A tyrosine on one of the target's helices stood near the middle of the site, between a nonpolar stretch and a patch of basic side chains. The target was a bacterial PadR family transcriptional regulator, and the binder was a 92-residue minibinder built from two helices.

Target sequence: MPDDSPQLLPGTLYMLILRTLAAGPLHGYAIARRIKQCSAEVLDVEEGSLYPALNRMLLKGWLRAEWGTSETNRKARFYQLTKEGQKQLVAEARDFDQLIAAIQLVMKNA

Starting binder: SKEEIEELDRKLQAEKKIAKKDLKKIKRNQRKVKKELEGALREAKNAGKGNKEAVAGIKKIMRLVKKIYDRDYRDSQRWLKNTKRKIKKLNS

This is the structural model for those sequences.
Amino acid sequence: MPDDSPQLLPGTLYMLILRTLAAGPLHGYAIARRIKQCSAEVLDVEEGSLYPALNRMLLKGWLRAEWGTSETNRKARFYQLTKEGQKQLVAEARDFDQLIAAIQLVMKNA
Amino acid sequence: SKEEIEELDRKLQAEKKIAKKDLKKIKRNQRKVKKELEGALREAKNAGKGNKEAVAGIKKIMRLVKKIYDRDYRDSQRWLKNTKRKIKKLNS
């Protein structure tokens, strides 16, 4: 079931995208590849989730995009953090910590 | 040029379709997670008096998850509205 296969906790995708782009600009496929690589192949972000999130984040002003040349010499849309995006990474990480703490409370006391 | 306008319109129509699917996906995911959390809450309440901390934890998860999905939905609505505005401007 394609729409029943989320691998991420709610609200983590923005954080992962922002964290990945904190190291520098990347095109969309590279973002997904980096997340998968850095998570020891555990986190497999679908294109159907990634590109809508990138579009929402562009509209929020957290990212900006420009055309560039990928490592395969193809034109690609590269994304990078704005100053607001850098600030948002801190907020998203805090919100993630709150969600994890709540889950841990359930695991400790259930 | 006319060909450039037609290409941009085609891209915007595709974007509009994707934004509509994004709204539906967000709502489906929210409903699924809400039902799972409501089930977990019922189980925690039924497990006896000593589960106050688990009940509190589940309620906090529910608040946080709702905040996240509500934001994602609003962002997707804004994206769809923006895309529709661009299509209208291009075709005016």

All structures and effects came from a prediction model, and none was confirmed by experiment. Each mutant was built on the best design so far, called the baseline, and compared with it.

The first mutant had alanine in place of Lys21 and Gly39, and glutamate in place of Arg42, and was predicted to be neutral. These first-helix positions had no steady target contact before or after. The starting design remained the baseline.

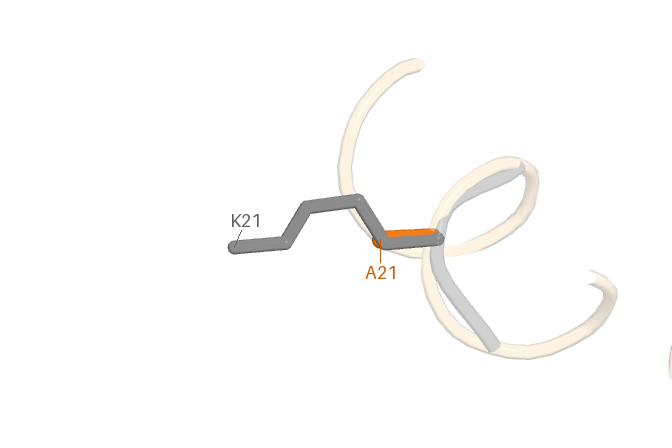
Alanine in place of Lys21, with no target residue near enough to draw; in close-ups, old side chains are gray, new ones orange and target residues blue. Only one of the repeated predictions is pictured each time, with dashes for its possible hydrogen bonds; some don't hold up in repeat predictions, and the text doesn't count them.

Isoleucine in place of Leu64, phenylalanine in place of Tyr69, glutamate in place of Ser76 and tyrosine in place of Trp79 were predicted to impair binding severely. On the second helix, Leu64 had rested against the target's Gln98 and Leu99, Tyr69 against its Pro10, and Trp79 against its Pro52 and Asn55. Reshaping these side chains may have spoiled the fit, but the model found no reliable pose to show how.

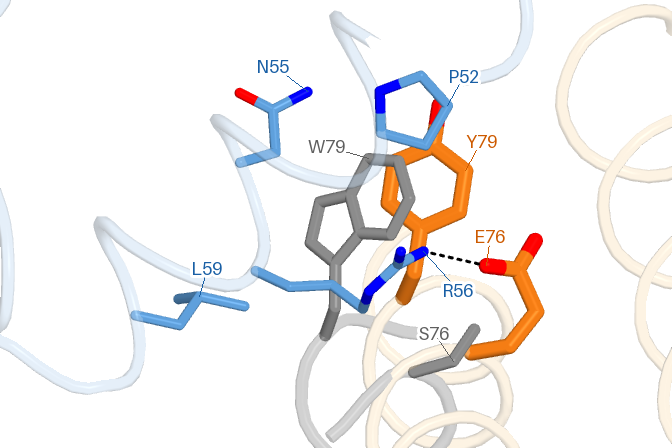
Tyrosine in place of Trp79 and glutamate in place of Ser76, near the target's Pro52, Asn55, Arg56 and Leu59.

Methionine in place of Asn51 and leucine in place of Glu53 were computed to be favorable. In the connecting loop, Met51 settled against the target's Ala110, which asparagine had only grazed, while Leu53 kept glutamate's contact with the target's Asn109. Nonpolar side chains plausibly suited this end of the site. This became the baseline.

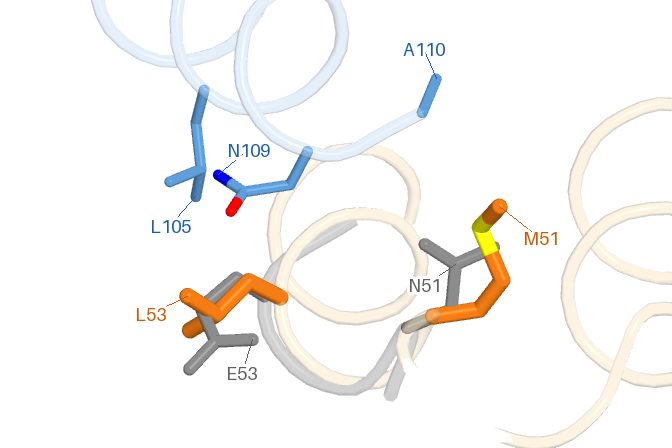
Leucine in place of Glu53 and methionine in place of Asn51, near the target's Leu105, Asn109 and Ala110.

With proline in place of Ile26, leucine in place of Ile61 and glutamine in place of Asp75, the next mutant was far less likely to bind, by the model. No dependable pose emerged. Ile61 had lain against the target's Ala102 and Ile103, and Asp75 had hydrogen-bonded to its Tyr14 and formed a salt bridge with its Lys60. Glutamine lacks that charge, and proline may have bent the first helix.

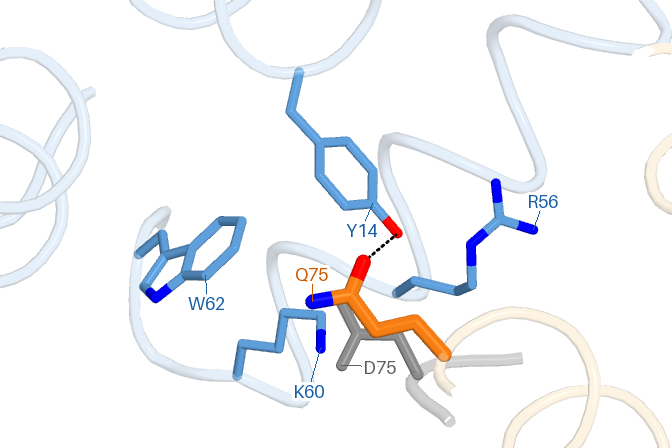
Glutamine in place of Asp75, near the target's Tyr14, Arg56 and Lys60.

Tyrosine in place of Lys32 and valine in place of Arg78 were expected to make little difference. Tyr32 and its neighbor Val33 reached the target's Pro6, and Val78 removed a positive charge from beside the target's Lys60. Neither replacement was kept.

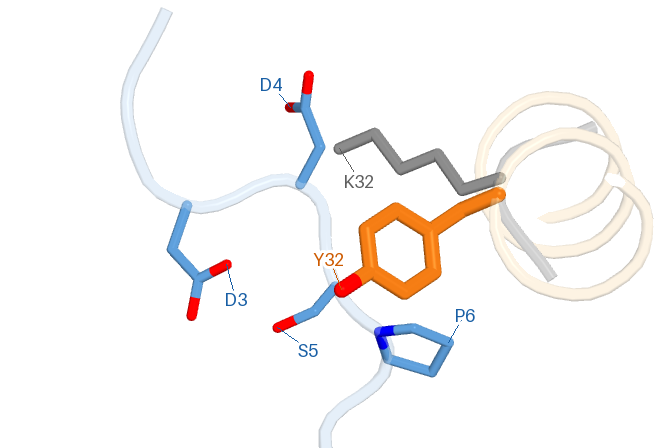
Tyrosine in place of Lys32, near the target's Ser5 and Pro6.

Serine in place of Leu64, alanine in place of Asp75 and aspartate in place of Asn82 were predicted to be strongly deleterious. Ser64 hardly reached the target's Leu99, and Asp82 lost contact with its Leu59. Ala75 gave up both the salt bridge and the hydrogen bond. The binder's Asp72 took over bonding to the target's Tyr14, apparently without making up for these losses.

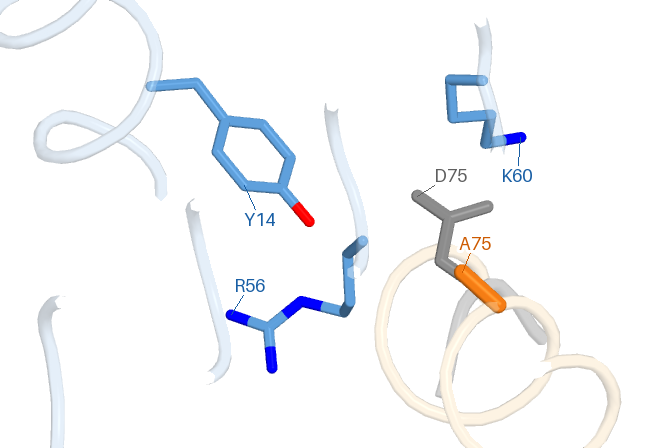
Alanine in place of Asp75, near the target's Tyr14, Arg56 and Lys60.

Serine in place of Leu23, leucine in place of Ala40, lysine in place of Ala54 and histidine in place of Asn82 were predicted to improve binding. The first two lay away from the interface. Lys54 leaned on the target's Val106, whereas alanine had met its Asn109 and Ala110, and His82 kept the contact with its Leu59. Lysine's long hydrocarbon stem may have covered the valine, though no replacement was isolated. All four entered the baseline.

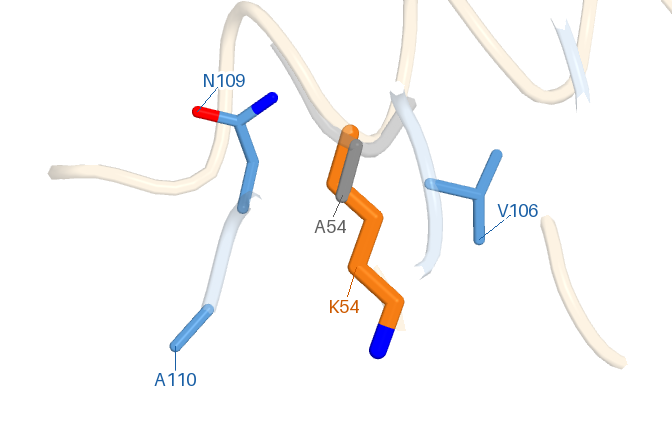
Lysine in place of Ala54, near the target's Val106, Asn109 and Ala110.

Leucine in place of Ile58, phenylalanine in place of Ile61, glutamate in place of Ile68 and histidine in place of Asp75 were computed to be highly unfavorable. The model could not place this mutant with confidence. Ile58 had covered the target's Val106, and Ile68 its Pro10 and Gly11. A charge on that nonpolar surface, crowding at binder position 61 or loss of the aspartate could each have contributed.

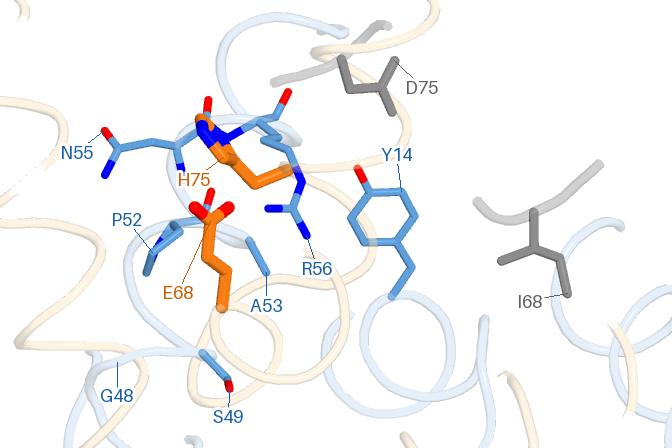
Histidine in place of Asp75 and glutamate in place of Ile68, laid onto the earlier design's pose, with the target's Tyr14, Pro52 and Arg56.

Aspartate in place of Asn29, alanine in place of Gly57, glycine in place of Leu64 and tyrosine in place of Arg78 were expected to hurt considerably. Ala57 gained contact with the target's Leu105, but Gly64 left its Gln98 and Leu99 uncovered, and the binder's Lys25 and Lys54 lost their contacts. Glycine at position 64 was a plausible cause, since it removes a nonpolar side chain and tends to weaken helices.

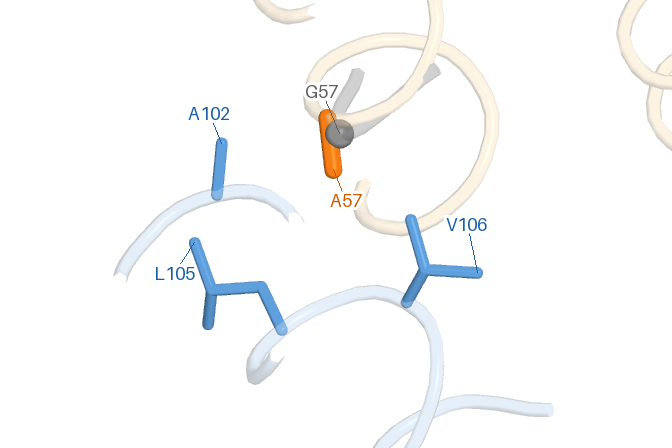
Alanine in place of Gly57, near the target's Ala102, Leu105 and Val106.

Isoleucine in place of Leu53, phenylalanine in place of Ile68, asparagine in place of Asp72 and aspartate in place of Trp79 were predicted to impair binding greatly. No trustworthy pose was available to separate their effects. Aspartate could hardly have replaced tryptophan's broad ring against the target's Pro52 and Asn55, and Asn72 removed a negative charge near its Arg56.

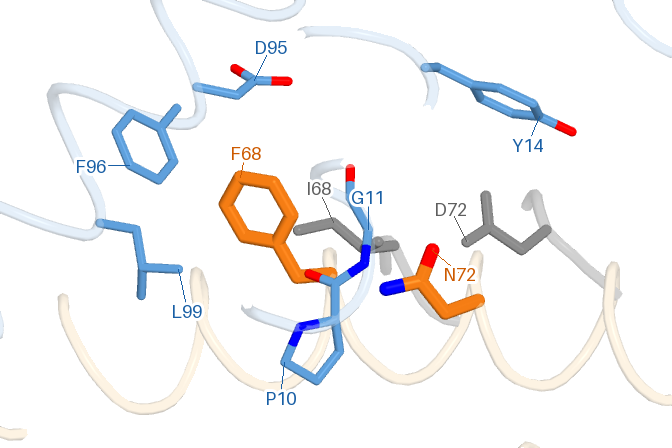
Phenylalanine in place of Ile68 and asparagine in place of Asp72, near the target's Pro10, Gly11, Tyr14 and Leu99.

Aspartate in place of Lys25 and threonine in place of Arg78 were predicted to be neutral. The hydrogen bond from Lys25 to the target's Ser49 disappeared, and Trp79 picked up the target's Leu59 as Thr78 drew back from it. Neither original side chain seemed essential, but the baseline stood.

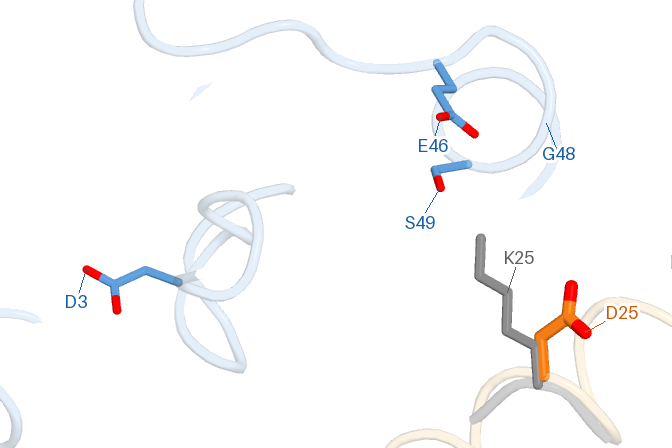
Aspartate in place of Lys25, near the target's Glu46 and Ser49.

A mutant with histidine in place of Asp22, threonine in place of Lys54, tyrosine in place of Asp72 and alanine in place of Ser76 was much less likely to bind, by the model. Its pose was uncertain. On the first helix, Asp22 had formed a salt bridge with the target's Arg56, and Asp72 had lain close by, so stripping both acids from around the arginine may have been costly.

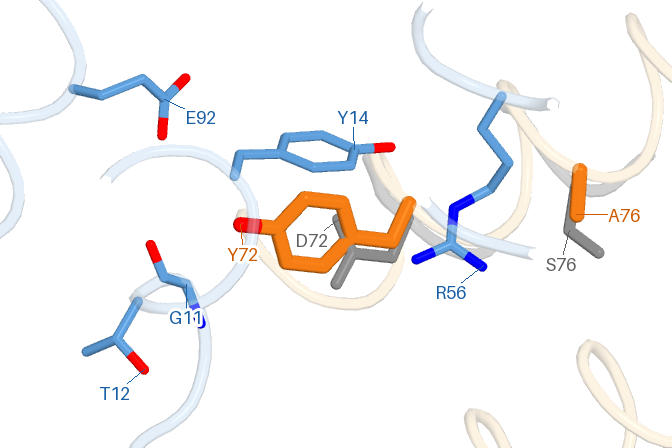
Tyrosine in place of Asp72 and alanine in place of Ser76, laid onto the earlier design's pose, near the target's Tyr14 and Arg56.

Serine in place of Lys32, valine in place of Arg71 and glutamine in place of Trp79 were computed to be very unfavorable. No convincing pose was found. Arg71 had lain along the target's Tyr14 and paired with its Glu92. Valine offers neither that reach nor that charge, and glutamine lacks tryptophan's ring.

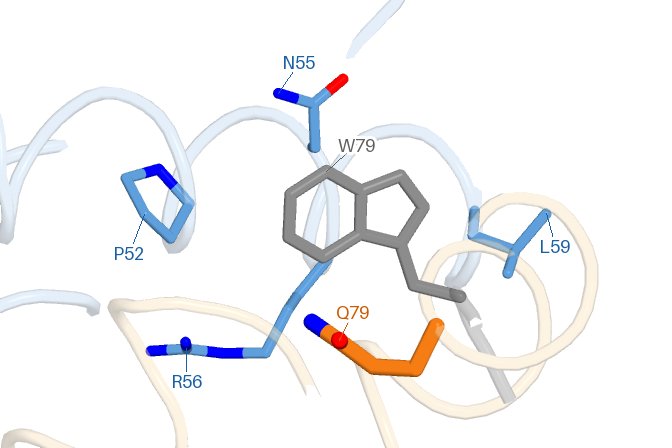
Glutamine in place of Trp79, laid onto the earlier design's pose, near the target's Pro52, Asn55 and Leu59.

Leucine in place of Asn29, isoleucine in place of Gly57 and valine in place of Ile58 were expected to hurt badly. Gly57 had sat just off the target's Ala102, Leu105 and Val106, perhaps leaving too little room for a branched side chain, and valine shortened the reach toward that Val106. Without a reliable pose, both explanations stayed tentative.

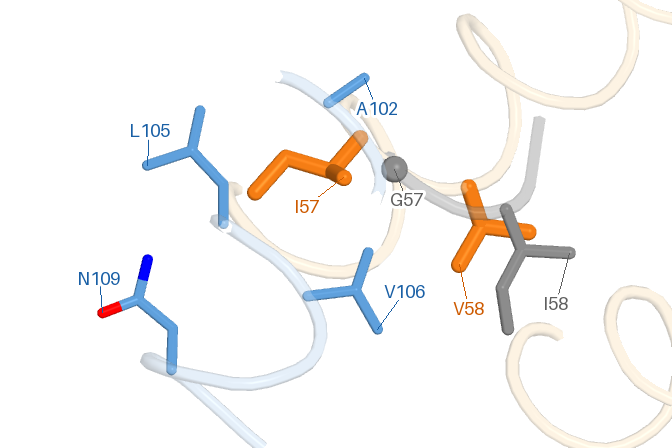
Isoleucine in place of Gly57 and valine in place of Ile58, near the target's Ala102, Leu105 and Val106.

Aspartate in place of Glu15, arginine in place of Lys32 and phenylalanine in place of Ile68 were predicted to be beneficial. Phe68 kept the contacts with the target's Pro10 and Gly11 and extended to its Asp95 and Leu99, while the binder's Lys67 paired with that aspartate. Asp15 hydrogen-bonded to the target's Tyr51, which the binder's Ile18 and Trp79 now also touched. Arg32 only brushed the target. This became the baseline, suggesting that the earlier Phe68 mutant had suffered from its accompanying replacements.

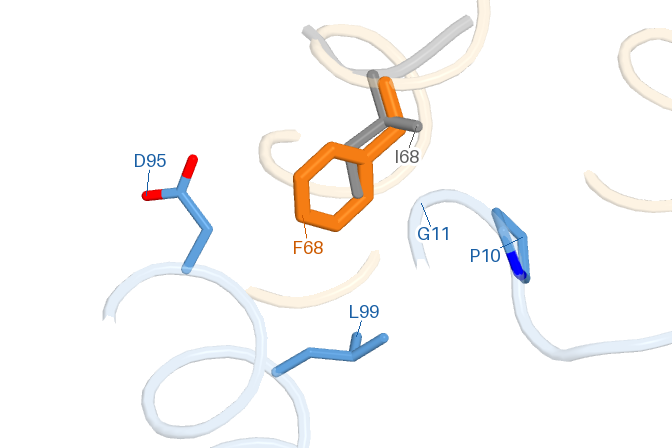
Phenylalanine in place of Ile68, near the target's Pro10, Gly11, Asp95 and Leu99.

Tryptophan in place of Leu53, tyrosine in place of Lys54 and asparagine in place of Lys67 were computed to leave binding about unchanged. Trp53 lost leucine's contact with the target's Leu105, Tyr54 still covered its Val106, and Asn67 gave up the salt bridge to its Asp95. The added bulk brought no evident net gain and was not kept.

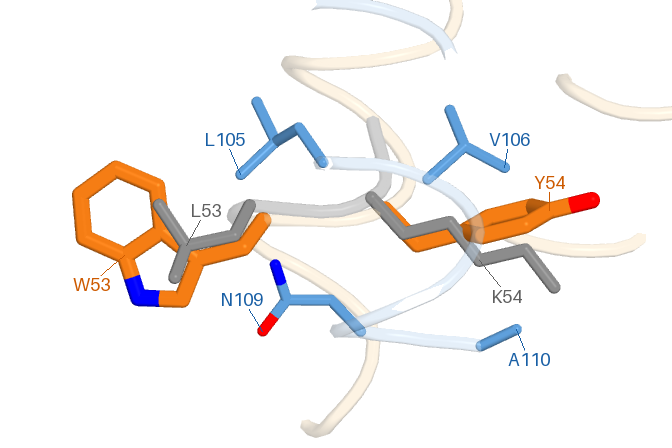
Tyrosine in place of Lys54 and tryptophan in place of Leu53, near the target's Leu105, Val106, Asn109 and Ala110.

Glutamate in place of Asp22, glutamine in place of Lys54 and tyrosine in place of Ser76 were predicted to be strongly deleterious. Despite keeping its charge, Glu22 lost the target's Pro52 and Arg56, both of which Tyr76 now touched. Gln54 hydrogen-bonded to the backbone of the target's Asn109 but left its Val106, as did the binder's Ile58. The bulky tyrosine may have displaced the acid and shifted the binder.

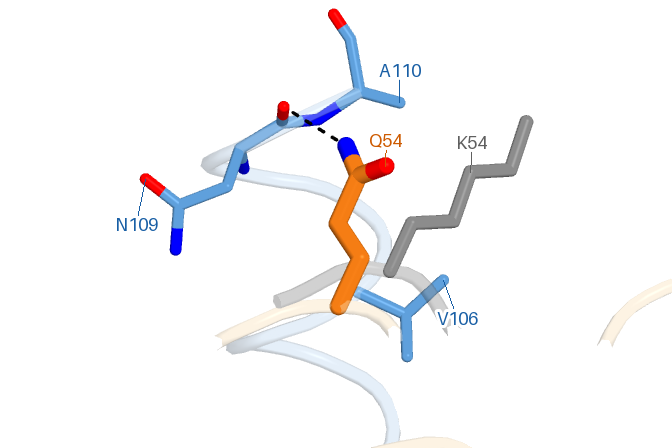
Glutamine in place of Lys54, near the target's Val106, Asn109 and Ala110.

Threonine in place of Ser76 and glutamate in place of His82 were computed to be unfavorable. Thr76 still only skimmed the target's Arg56, and Glu82 still met its Leu59, although the binder's Ile58 slipped off the target's Val106. The local contacts did not explain the decline, and the baseline stood.

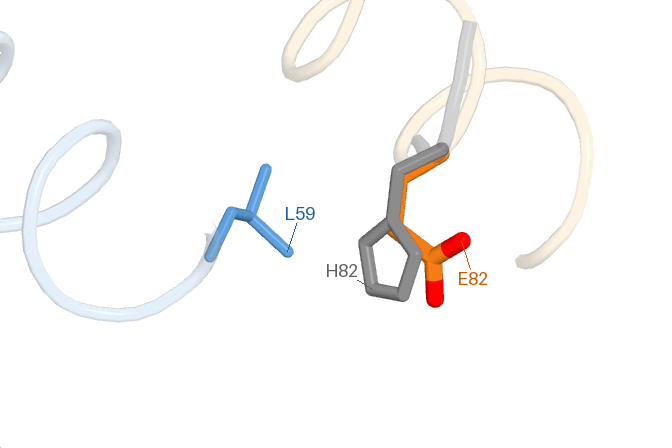
Glutamate in place of His82, near the target's Leu59.

The best design was therefore the one that introduced Asp15, Arg32 and Phe68, carrying forward Ser23, Leu40, Met51, Leu53, Lys54 and His82. It had a confidently modelled interface and was predicted to bind far better than the start.

Final binder: SKEEIEELDRKLQADKKIAKKDSKKIKRNQRRVKKELEGLLREAKNAGKGMKLKVAGIKKIMRLVKKFYDRDYRDSQRWLKHTKRKIKKLNS

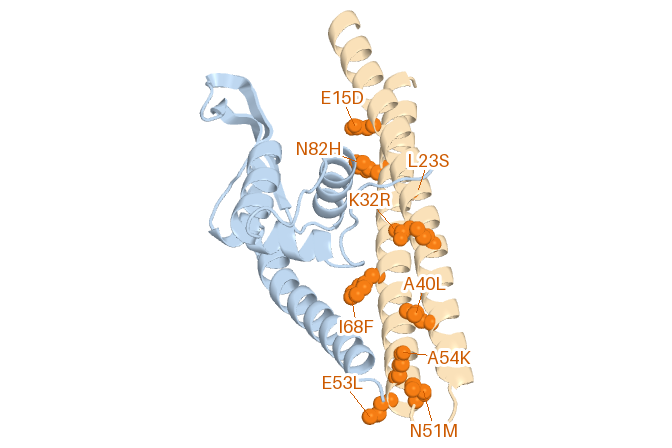
The final complex, with the target pale blue, the binder pale orange and side chains that differ from the start as orange spheres.

The predictions favored a nonpolar stripe on the binder's second helix, with Ile58, Ile61, Leu64 and Phe68 covering the target's Val106, Ala102, Ile103, Leu99 and Pro10. Leu53 and the long side chain of Lys54 extended it. Farther along, they favored Trp79 against the target's Tyr51, Pro52, Asn55 and Leu59, with Asp15 bonding to that tyrosine. Between these patches they favored matched charges: Asp22 and Asp72 for the target's Arg56, Asp75 for its Lys60 and Tyr14, and Arg71 for its Glu92. The binder's Lys25, Lys67 and Arg78 appeared more forgiving.

Because replacements always came in groups, the cautions remained inferences. The predictions argued against shrinking Leu64 or Trp79, altering Ile58, Ile61 or the aspartates facing the basic patch, replacing the small Gly57 or Ser76, and putting an acid at binder position 68 or 82.